# Minibinder mutations against a Chitinophaga EthD family reductase

The target was an EthD family reductase from Chitinophaga.

Target sequence: MKTTLSLVLLSIGFLFSCQQQPPAVSSNSSVSVNSSDSTDSPVTRKGMIKVTILYPYSEGKHFDMHYYEHTHMPLVATLMGDSLKAVKIDKGIASGRPGEPLPFAAIGYLYFERLSAYENALAPYADTIRKDIAKYTDIIPVIQVSEVLQ

Starting binder: MDEEAEEFVQYLMRQVRNRRLSPEERALFRRILALAVEIVNSASSPEERAAKRRLGRALRRGERRPEEVEEALRELLRRQ

In silico complex, binder last:
Amino acid sequence: MKTTLSLVLLSIGFLFSCQQQPPAVSSNSSVSVNSSDSTDSPVTRKGMIKVTILYPYSEGKHFDMHYYEHTHMPLVATLMGDSLKAVKIDKGIASGRPGEPLPFAAIGYLYFERLSAYENALAPYADTIRKDIAKYTDIIPVIQVSEVLQ
Amino acid sequence: MDEEAEEFVQYLMRQVRNRRLSPEERALFRRILALAVEIVNSASSPEERAAKRRLGRALRRGERRPEEVEEALRELLRRQ
């Protein structure tokens, strides 16, 4: 049976990514807490492609953060080469809603100038990268490709 | 991954990022890196792991050319 729940979760994420408060949000988005990193760094700008890799937290699943941070993601970055403009890695620490369980154990971020740069860089190494996932986790990641708006 | 295999992977990643190498040399090391990781992630016999360790040592010591190491690793993967 096809899982409509997966589609619903993606739709909920879409709804929560609301963005329409242009004057205040657009200026504040460039001055958001990370604007100095993003605005002063050419590697994260409006129009880039952001690949987000989310590892849903589930009790009983394993995630080796040390391997992910020090082996897997450096391997990915090395294989992607110059097409990859930035890499970011987050460790999940809490739900943003009090009393709720942690939603994600880890989140990775890969930035490219355009979709074709991501697709072309990944193609020769996709199988190698996918097989390496088992070295650090039995979580099935959720992968979203997004356009950076700010 | 055993300690020596990890050292080889780290060495290869350093070569791919080494801006003193030509783009062609970096691309060759990237191909070698992918092969080395594939062997680590596949079911390997002790003999295959030992062969990879010898190739890694020879490459790091300059005793074999990178092109030769690439072909040798491809051959190890074909045997699986």
């Amino acid at each position: 049976m096809k899982t409509t729940l997966s589609l619903v979760l993606l739709s909920i994420g879409f709804l929560f990514s609301c963005q329409q408060q242009p004057p205040a949000v657009s200026s504040n988005s460039s001055v958001s807490v990370n604007s100095s990193d993003s605005t002063d760094s050419p590697v994260t700008r409006k129009g880039m492609i952001k690949v987000t890799i989310l590892y849903p937290y589930s009790e009983g699943k394993h995630f080796d953060m040390h391997y992910y941070e020090h082996t897997h993601m450096p391997l990915v970055a090395t294989l992607m080469g110059d097409s990859l403009k930035a890499v970011k890695i987050d460790k999940g620490i809490a739900s943003g809603r009090p009393g709720e369980p942690l939603p994600f154990a880890a989140i990775g971020y890969l930035y490219f100038e355009r979709l074709s740069a991501y697709e072309n860089a990944l193609a020769p190494y996709a199988d190698t990268i996918r097989k390496d996932i088992a070295k650090y986790t039995d979580i099935i990641p959720v992968i979203q490709v997004s356009e950076v708006l700010q | 991954m055993d300690e020596e295999a990890e050292e080889f992977v780290q060495y290869l990643m350093r070569q791919v990022r080494n801006r003193r190498l030509s783009p062609e040399e970096r691309a060759l090391f990237r191909r070698i890196l992918a092969l080395a990781v594939e062997i680590v992630n596949s079911a390997s016999s002790p003999e295959e792991r030992a062969a990879k360790r010898r190739l890694g040592r020879a490459l790091r010591r300059g005793e074999r050319r990178p092109e030769e190491v690439e072909e040798a690793l491809r051959e190890l993967l074909r045997r699986q």

All structures and outcomes here came from computational predictions of the interface, and none was measured.

## Round 1: M13R, R30L, E38Q

Relative to the starting design, the first reference, the M13R, R30L, E38Q variant sharply reduced predicted binding. Binder M13 had rested on target P74, L75 and T78, R30 had hydrogen-bonded to the target T78 backbone, and E38 had formed a salt bridge with target K131. The variant could not be placed reliably. Putting a charge against the largely nonpolar patch under M13 was one plausible cause.

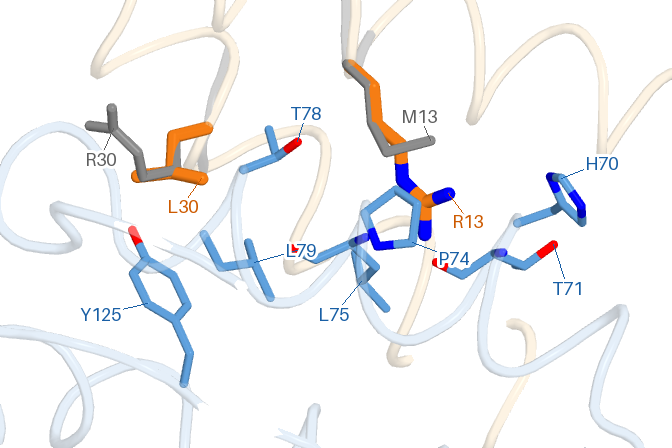
R30L and M13R overlaid on the reference complex near target P74, L75, T78 and L79, with old side chains gray, new ones orange and target residues blue. These views use one predicted model apiece and draw its polar contacts as dashes; the description keeps to bonds found in a majority of the models.

## Round 2: Q10H, R30K

The binder with Q10H and R30K was expected to bind more tightly than the reference. Where Q10 had only grazed target H70, histidine hydrogen-bonded to the H70 backbone and to target T71, and lay against T71. K30 stayed on target L79 and Y125, with its hydrogen bond going to the backbone of L79 instead of T78. Binder M1 and E6 also gained contact with target Y67. The added contacts suggested histidine mattered more, though neither mutation was tested alone. This became the reference.

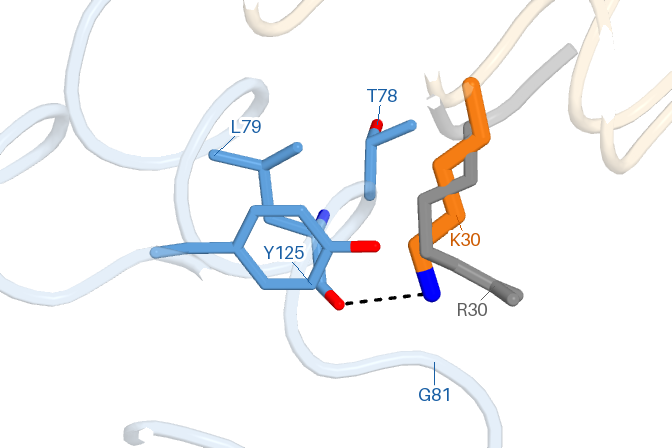
R30K beside target T78, L79, G81 and Y125.

## Round 3: M1L, H10L, V37A

Next came M1L, H10L and V37A, which greatly worsened modelled binding. L1 let go of target Y67 and K135, and L10 could not form histidine's hydrogen bonds to target H70 and T71. A37 still met target L75 but fell short of T128. Losses at several points probably added up, and the reference stayed.

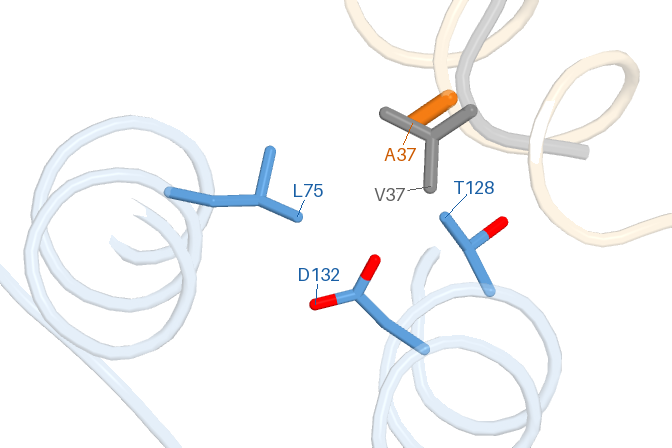
V37A beside target L75, T128 and D132.

## Round 4: V16I, V37I

With V16I and V37I, predicted affinity worsened. I16 sat on target T78 and I37 on target L75 and T128, just as the valines had. Elsewhere, binder L33 lost target T78, while N41 gained a hydrogen bond to the target K131 backbone. The extra bulk may have disturbed a snug fit, and both valines were kept.

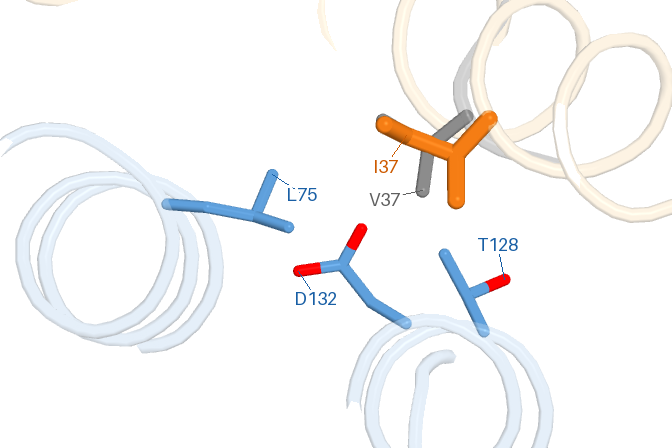
V37I beside target L75, T128 and D132.

## Round 5: V16I, V37S, E38V

V16I, V37S and E38V made computed binding deteriorate severely, and were discarded. No dependable bound arrangement emerged. I16 had still allowed one in round 4, and E38 had no stable contact in the reference. Suspicion therefore fell on S37, a small polar residue where valine had covered target L75 and T128.

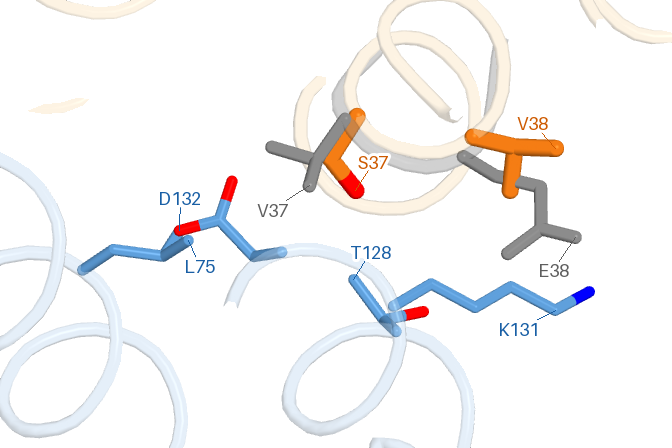
V37S and E38V overlaid on the reference complex near target L75, T128, K131 and D132.

## Round 6: A5L, E6D, V40I

Carrying A5L, E6D and V40I, the binder was predicted to bind about as before. Position 5 made no lasting contact either way. The shorter D6 kept the hydrogen bond to target T71 but lost the packing against Y67 and T71, and I40 only brushed target K135, which V40 had held. Binder N41 gained a hydrogen bond to target D132, perhaps offsetting these losses. The reference was unchanged.

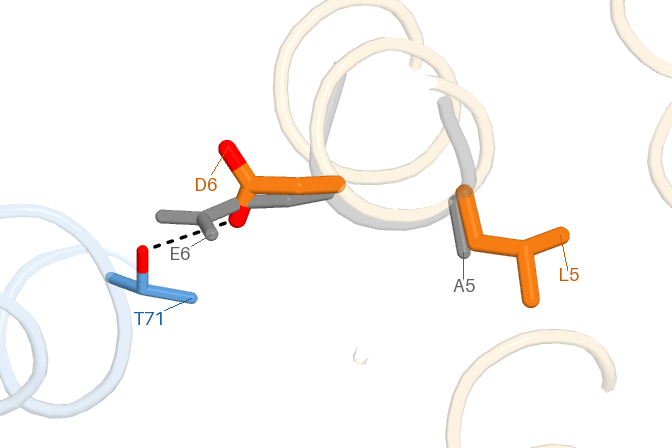
E6D and A5L with target T71, the old binder overlaid on the new complex.

## Round 7: E6I, A34V, V40I

The effect of E6I, A34V and V40I was a large improvement in predicted binding. V34 settled against target Y125, which alanine had hardly reached. I6 gave up the hydrogen bond to target T71, while I40 kept valine's contacts with target K135. Binder N41 gained a hydrogen bond to target D132 and contact with K135, although L33 lost target L79.

Since V40I had also appeared in the neutral round 6, the other mutations seemed likelier sources of the gain, with nonpolar packing on the tyrosine an appealing explanation. All three entered the reference.

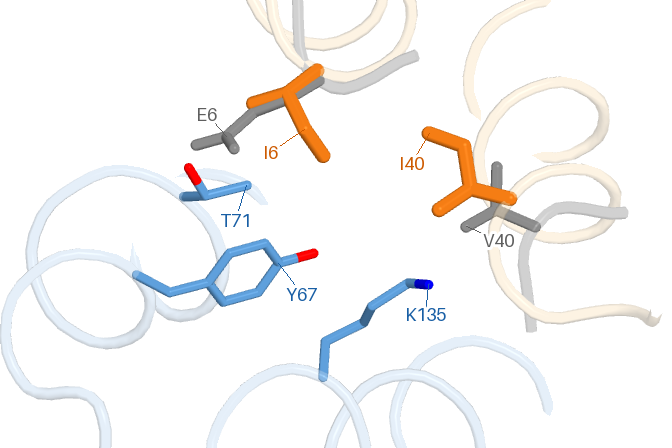
E6I and V40I beside target Y67, T71 and K135.

## Round 8: M13K, R17K

The binder with M13K and R17K was expected to bind far less tightly than the reference, and was dropped. M13 had covered target P74, L75 and T78, and R17 had hydrogen-bonded to T78, but the variant had no trustworthy placement. As in round 1, a charge at position 13 was the suspected cause, R17K being the milder chemical change.

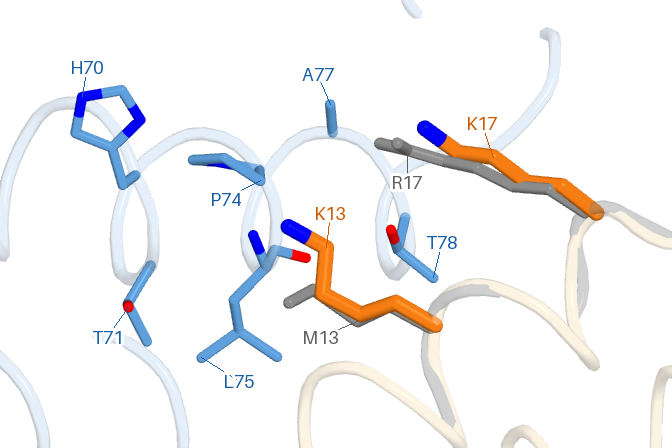
M13K and R17K overlaid on the reference complex near target P74, L75, A77 and T78.

## Round 9: R17E, K30F, E38R

Next were R17E, K30F and E38R, which badly worsened modelled binding and were not kept. R17 had hydrogen-bonded to target T78 and K30 to the target L79 backbone, while E38 had only skimmed target T128. Phenylalanine's side chain could not replace lysine's hydrogen bond, but with two charge reversals alongside it and no reliable complex, the cause remained open.

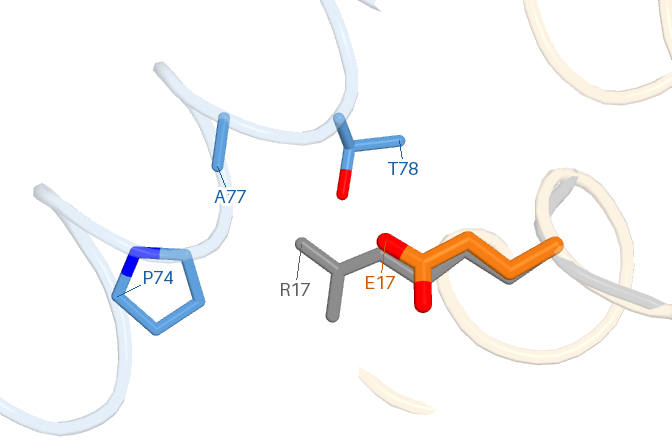
R17E overlaid on the reference complex near target P74, A77 and T78.

## Round 10: M1Q, E7A, K52I

With M1Q, E7A and K52I, predicted affinity improved. Q1 retained methionine's contact with target Y67 and added a hydrogen bond to the target K135 backbone. Binder I6 also settled onto Y67, while I40 lost its hold on K135. Positions 7 and 52 had no persistent target contacts before or after, so the polar glutamine offered the most direct explanation, though indirect effects were possible. The variant became the reference.

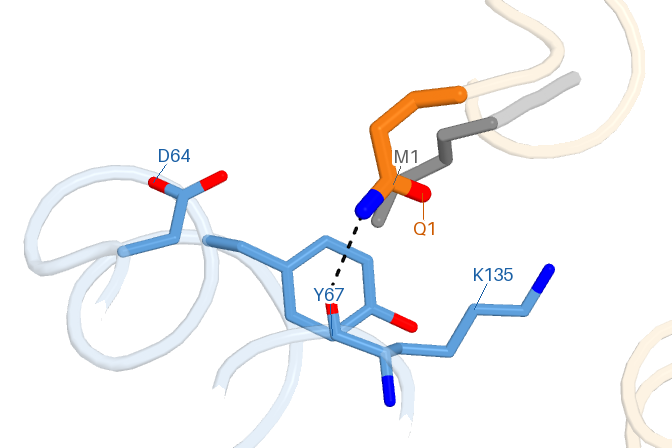
M1Q near target D64, Y67 and K135, the old binder overlaid on the new complex.

## Round 11: H10Q, M13Y, N41Q

Under H10Q, M13Y and N41Q, computed binding deteriorated steeply. The binder shifted, with Y13 meeting target A77 instead of P74, L75 and T78. Q10 lost target T71, and Q41 traded target D132 and K135 for T128. Binder Q1 and I6 also left target Y67. Tyrosine may have been too bulky for methionine's place, and the reference stood.

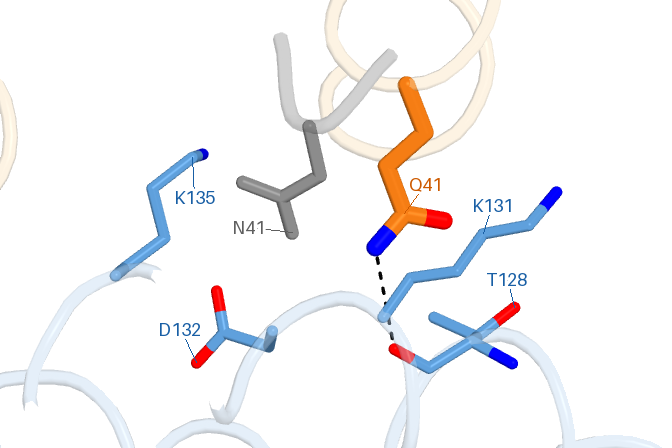
N41Q beside target T128, K131, D132 and K135.

## Round 12: M13F, K30R, N41L

Given M13F, K30R and N41L, the binder was predicted to bind much less readily. F13 covered methionine's patch and reached target T71, but the binder moved and R17 lost its hydrogen bond to target T78. R30 lost target Y125, and L41 kept asparagine's neighbors without its hydrogen bond to target D132. Added nonpolar bulk apparently could not replace fit and polar pairing. Nothing was carried forward.

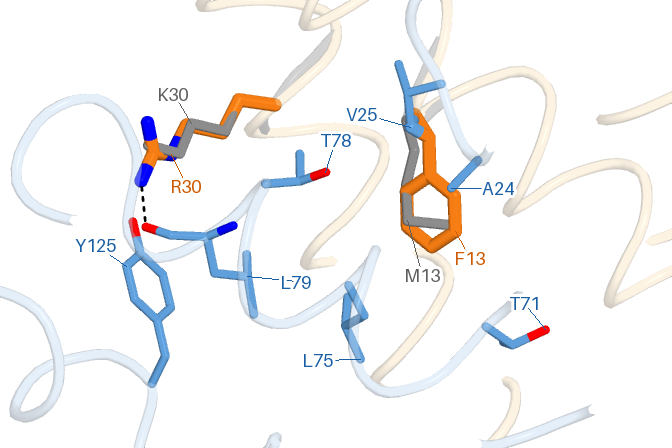
M13F and K30R near target T71, L75, T78, L79 and Y125, the old binder overlaid on the new complex.

## Round 13: R17E, E38Q, I40M

Relative to the reference, R17E, E38Q and I40M did essentially nothing to predicted binding, and were not adopted. E17 lost the hydrogen bond to target T78, Q38 kept the one to target T128 and added packing there, and the M40 backbone bonded to target K135. Unless these gains masked a loss, R17 was dispensable, which pointed toward K30F or E38R in round 9.

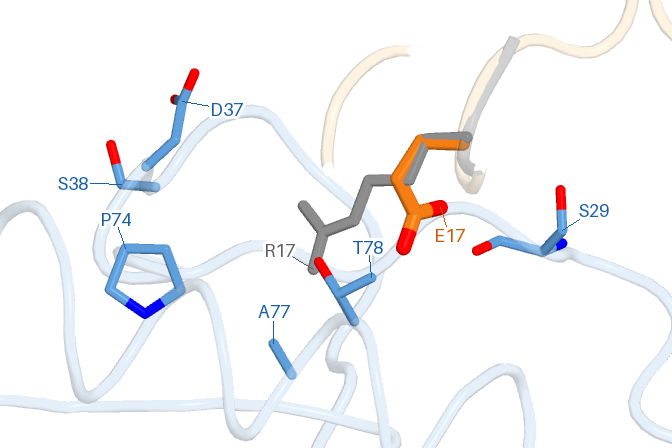
R17E beside target P74, A77 and T78.

## Round 14: M13F, E38Y, N41D

The binder with M13F, E38Y and N41D was expected to bind far more weakly, and was set aside. In a shifted complex, F13 lost target T78, and Y38 left target T128 for Q21, P23 and P124. D41 moved from target K131, D132 and K135 to Y125, T128 and the like-charged D127. Repulsion from D132 may have encouraged the move, though F13 had accompanied a shift before.

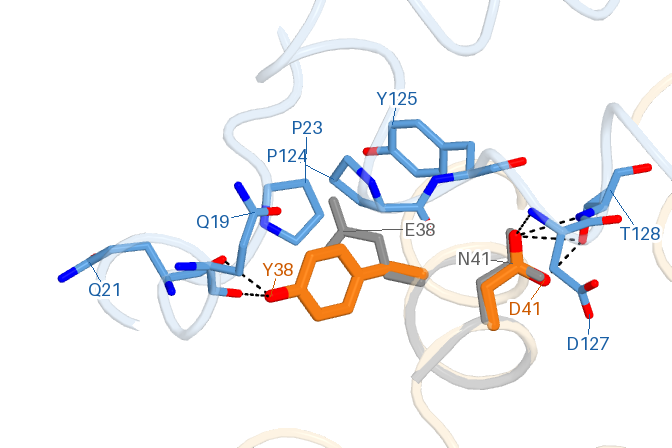
N41D and E38Y near target Q21, P23, P124, D127 and T128, the old binder overlaid on the new complex.

## Round 15: Q1M, H10Q, I39L

Then came Q1M, H10Q and I39L, which worsened modelled binding. M1 stayed on target Y67 but lost the hydrogen bond to the K135 backbone. Q10 bonded to target T71 but no longer to H70, and binder N41 lost target K131. Position 39 had no regular contact either way, so the two reversions probably explained the decline. The reference was retained.

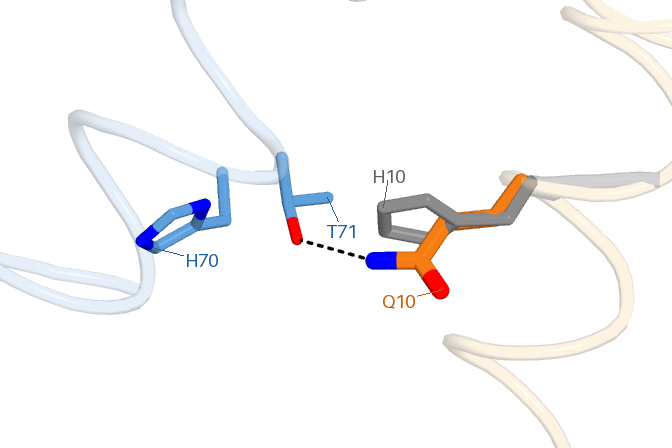
H10Q beside target H70 and T71.

## Round 16: M13H, R17F, I40V

With M13H, R17F and I40V, predicted affinity fell sharply, leaving the reference in place. H13 slipped off target P74 and L75 toward A77, and F17 left target T78 for G81. V40, like isoleucine, scarcely met target K135. In the displaced binder, V9 took over P74 and L75, while Q1 and H10 lost hydrogen bonds to target K135 and T71, respectively. Histidine seemed a poor substitute for flexible, nonpolar methionine.

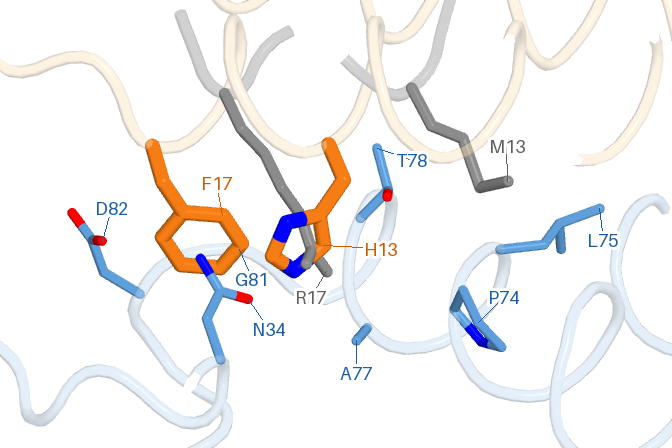
R17F and M13H beside target P74, L75, A77, T78 and G81.

## Round 17: Q1V, H10N, K30L

Q1V, H10N and K30L made computed binding deteriorate greatly, and were rejected. V1 lost target Y67 and K135, N10 merely grazed target H70, and L30 made only faint contact with target L79 and Y125. Each position lost its hydrogen bonding, plausibly because valine and leucine lacked polar side chains and asparagine lacked histidine's reach.

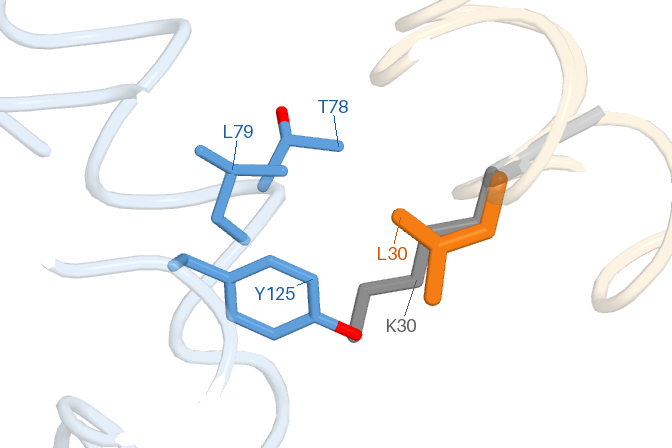
K30L beside target T78, L79 and Y125.

## Round 18: R17Q, R19N, E38Q

Bearing R17Q, R19N and E38Q, the binder was predicted to bind much as before. Q17 and Q38 preserved the hydrogen bonds to target T78 and T128, respectively, suggesting that neither threonine needed a charged partner. Position 19 remained unengaged, and the loss of packing from position 17 to T78 and from N41 to target K131 had little apparent cost. The reference stayed.

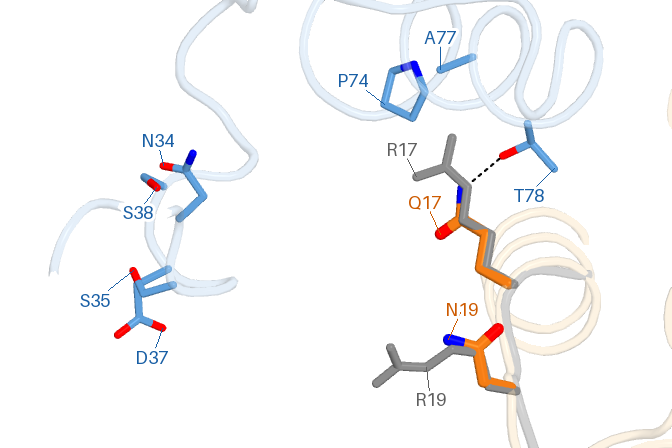
R17Q and R19N with target P74, A77 and T78.

## The final design and what the target favored

The best design came from round 10 and was predicted to bind far better than the start, with a confidently modelled interface. It carried M1Q, E6I, E7A, Q10H, R30K, A34V, V40I and K52I.

Final binder: QDEEAIAFVHYLMRQVRNRRLSPEERALFKRILVLAVEIINSASSPEERAAIRRLGRALRRGERRPEEVEEALRELLRRQ

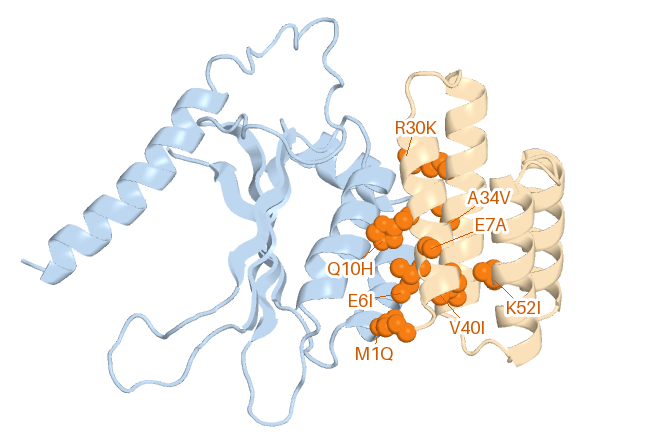
The whole final complex, with the target pale blue, the binder pale orange and side chains that differ from the start as orange spheres.

Because mutations always came in groups, preferences at single positions were inferences. The predictions favored a closely fitted nonpolar center: binder M13 on target P74, L75 and T78, V37 on target L75 and T128, and V16 and L33 alongside. Modest hydrophobic residues suited the target's tyrosines, with binder V34 on Y125 and I6 on Y67.

Around that center, they favored hydrogen-bonding side chains of suitable reach: binder H10 for target H70 and T71, K30 for the target L79 backbone, N41 for target D132 and Q1 for the target K135 backbone. Binder positions 17, 38 and 40 tolerated some variation, including glutamine at the first two and methionine at the last. The predictions disfavored designs with charged or aromatic residues at 13, smaller or larger replacements for V37, hydrophobic replacements for K30, or any tested substitute for H10 or N41.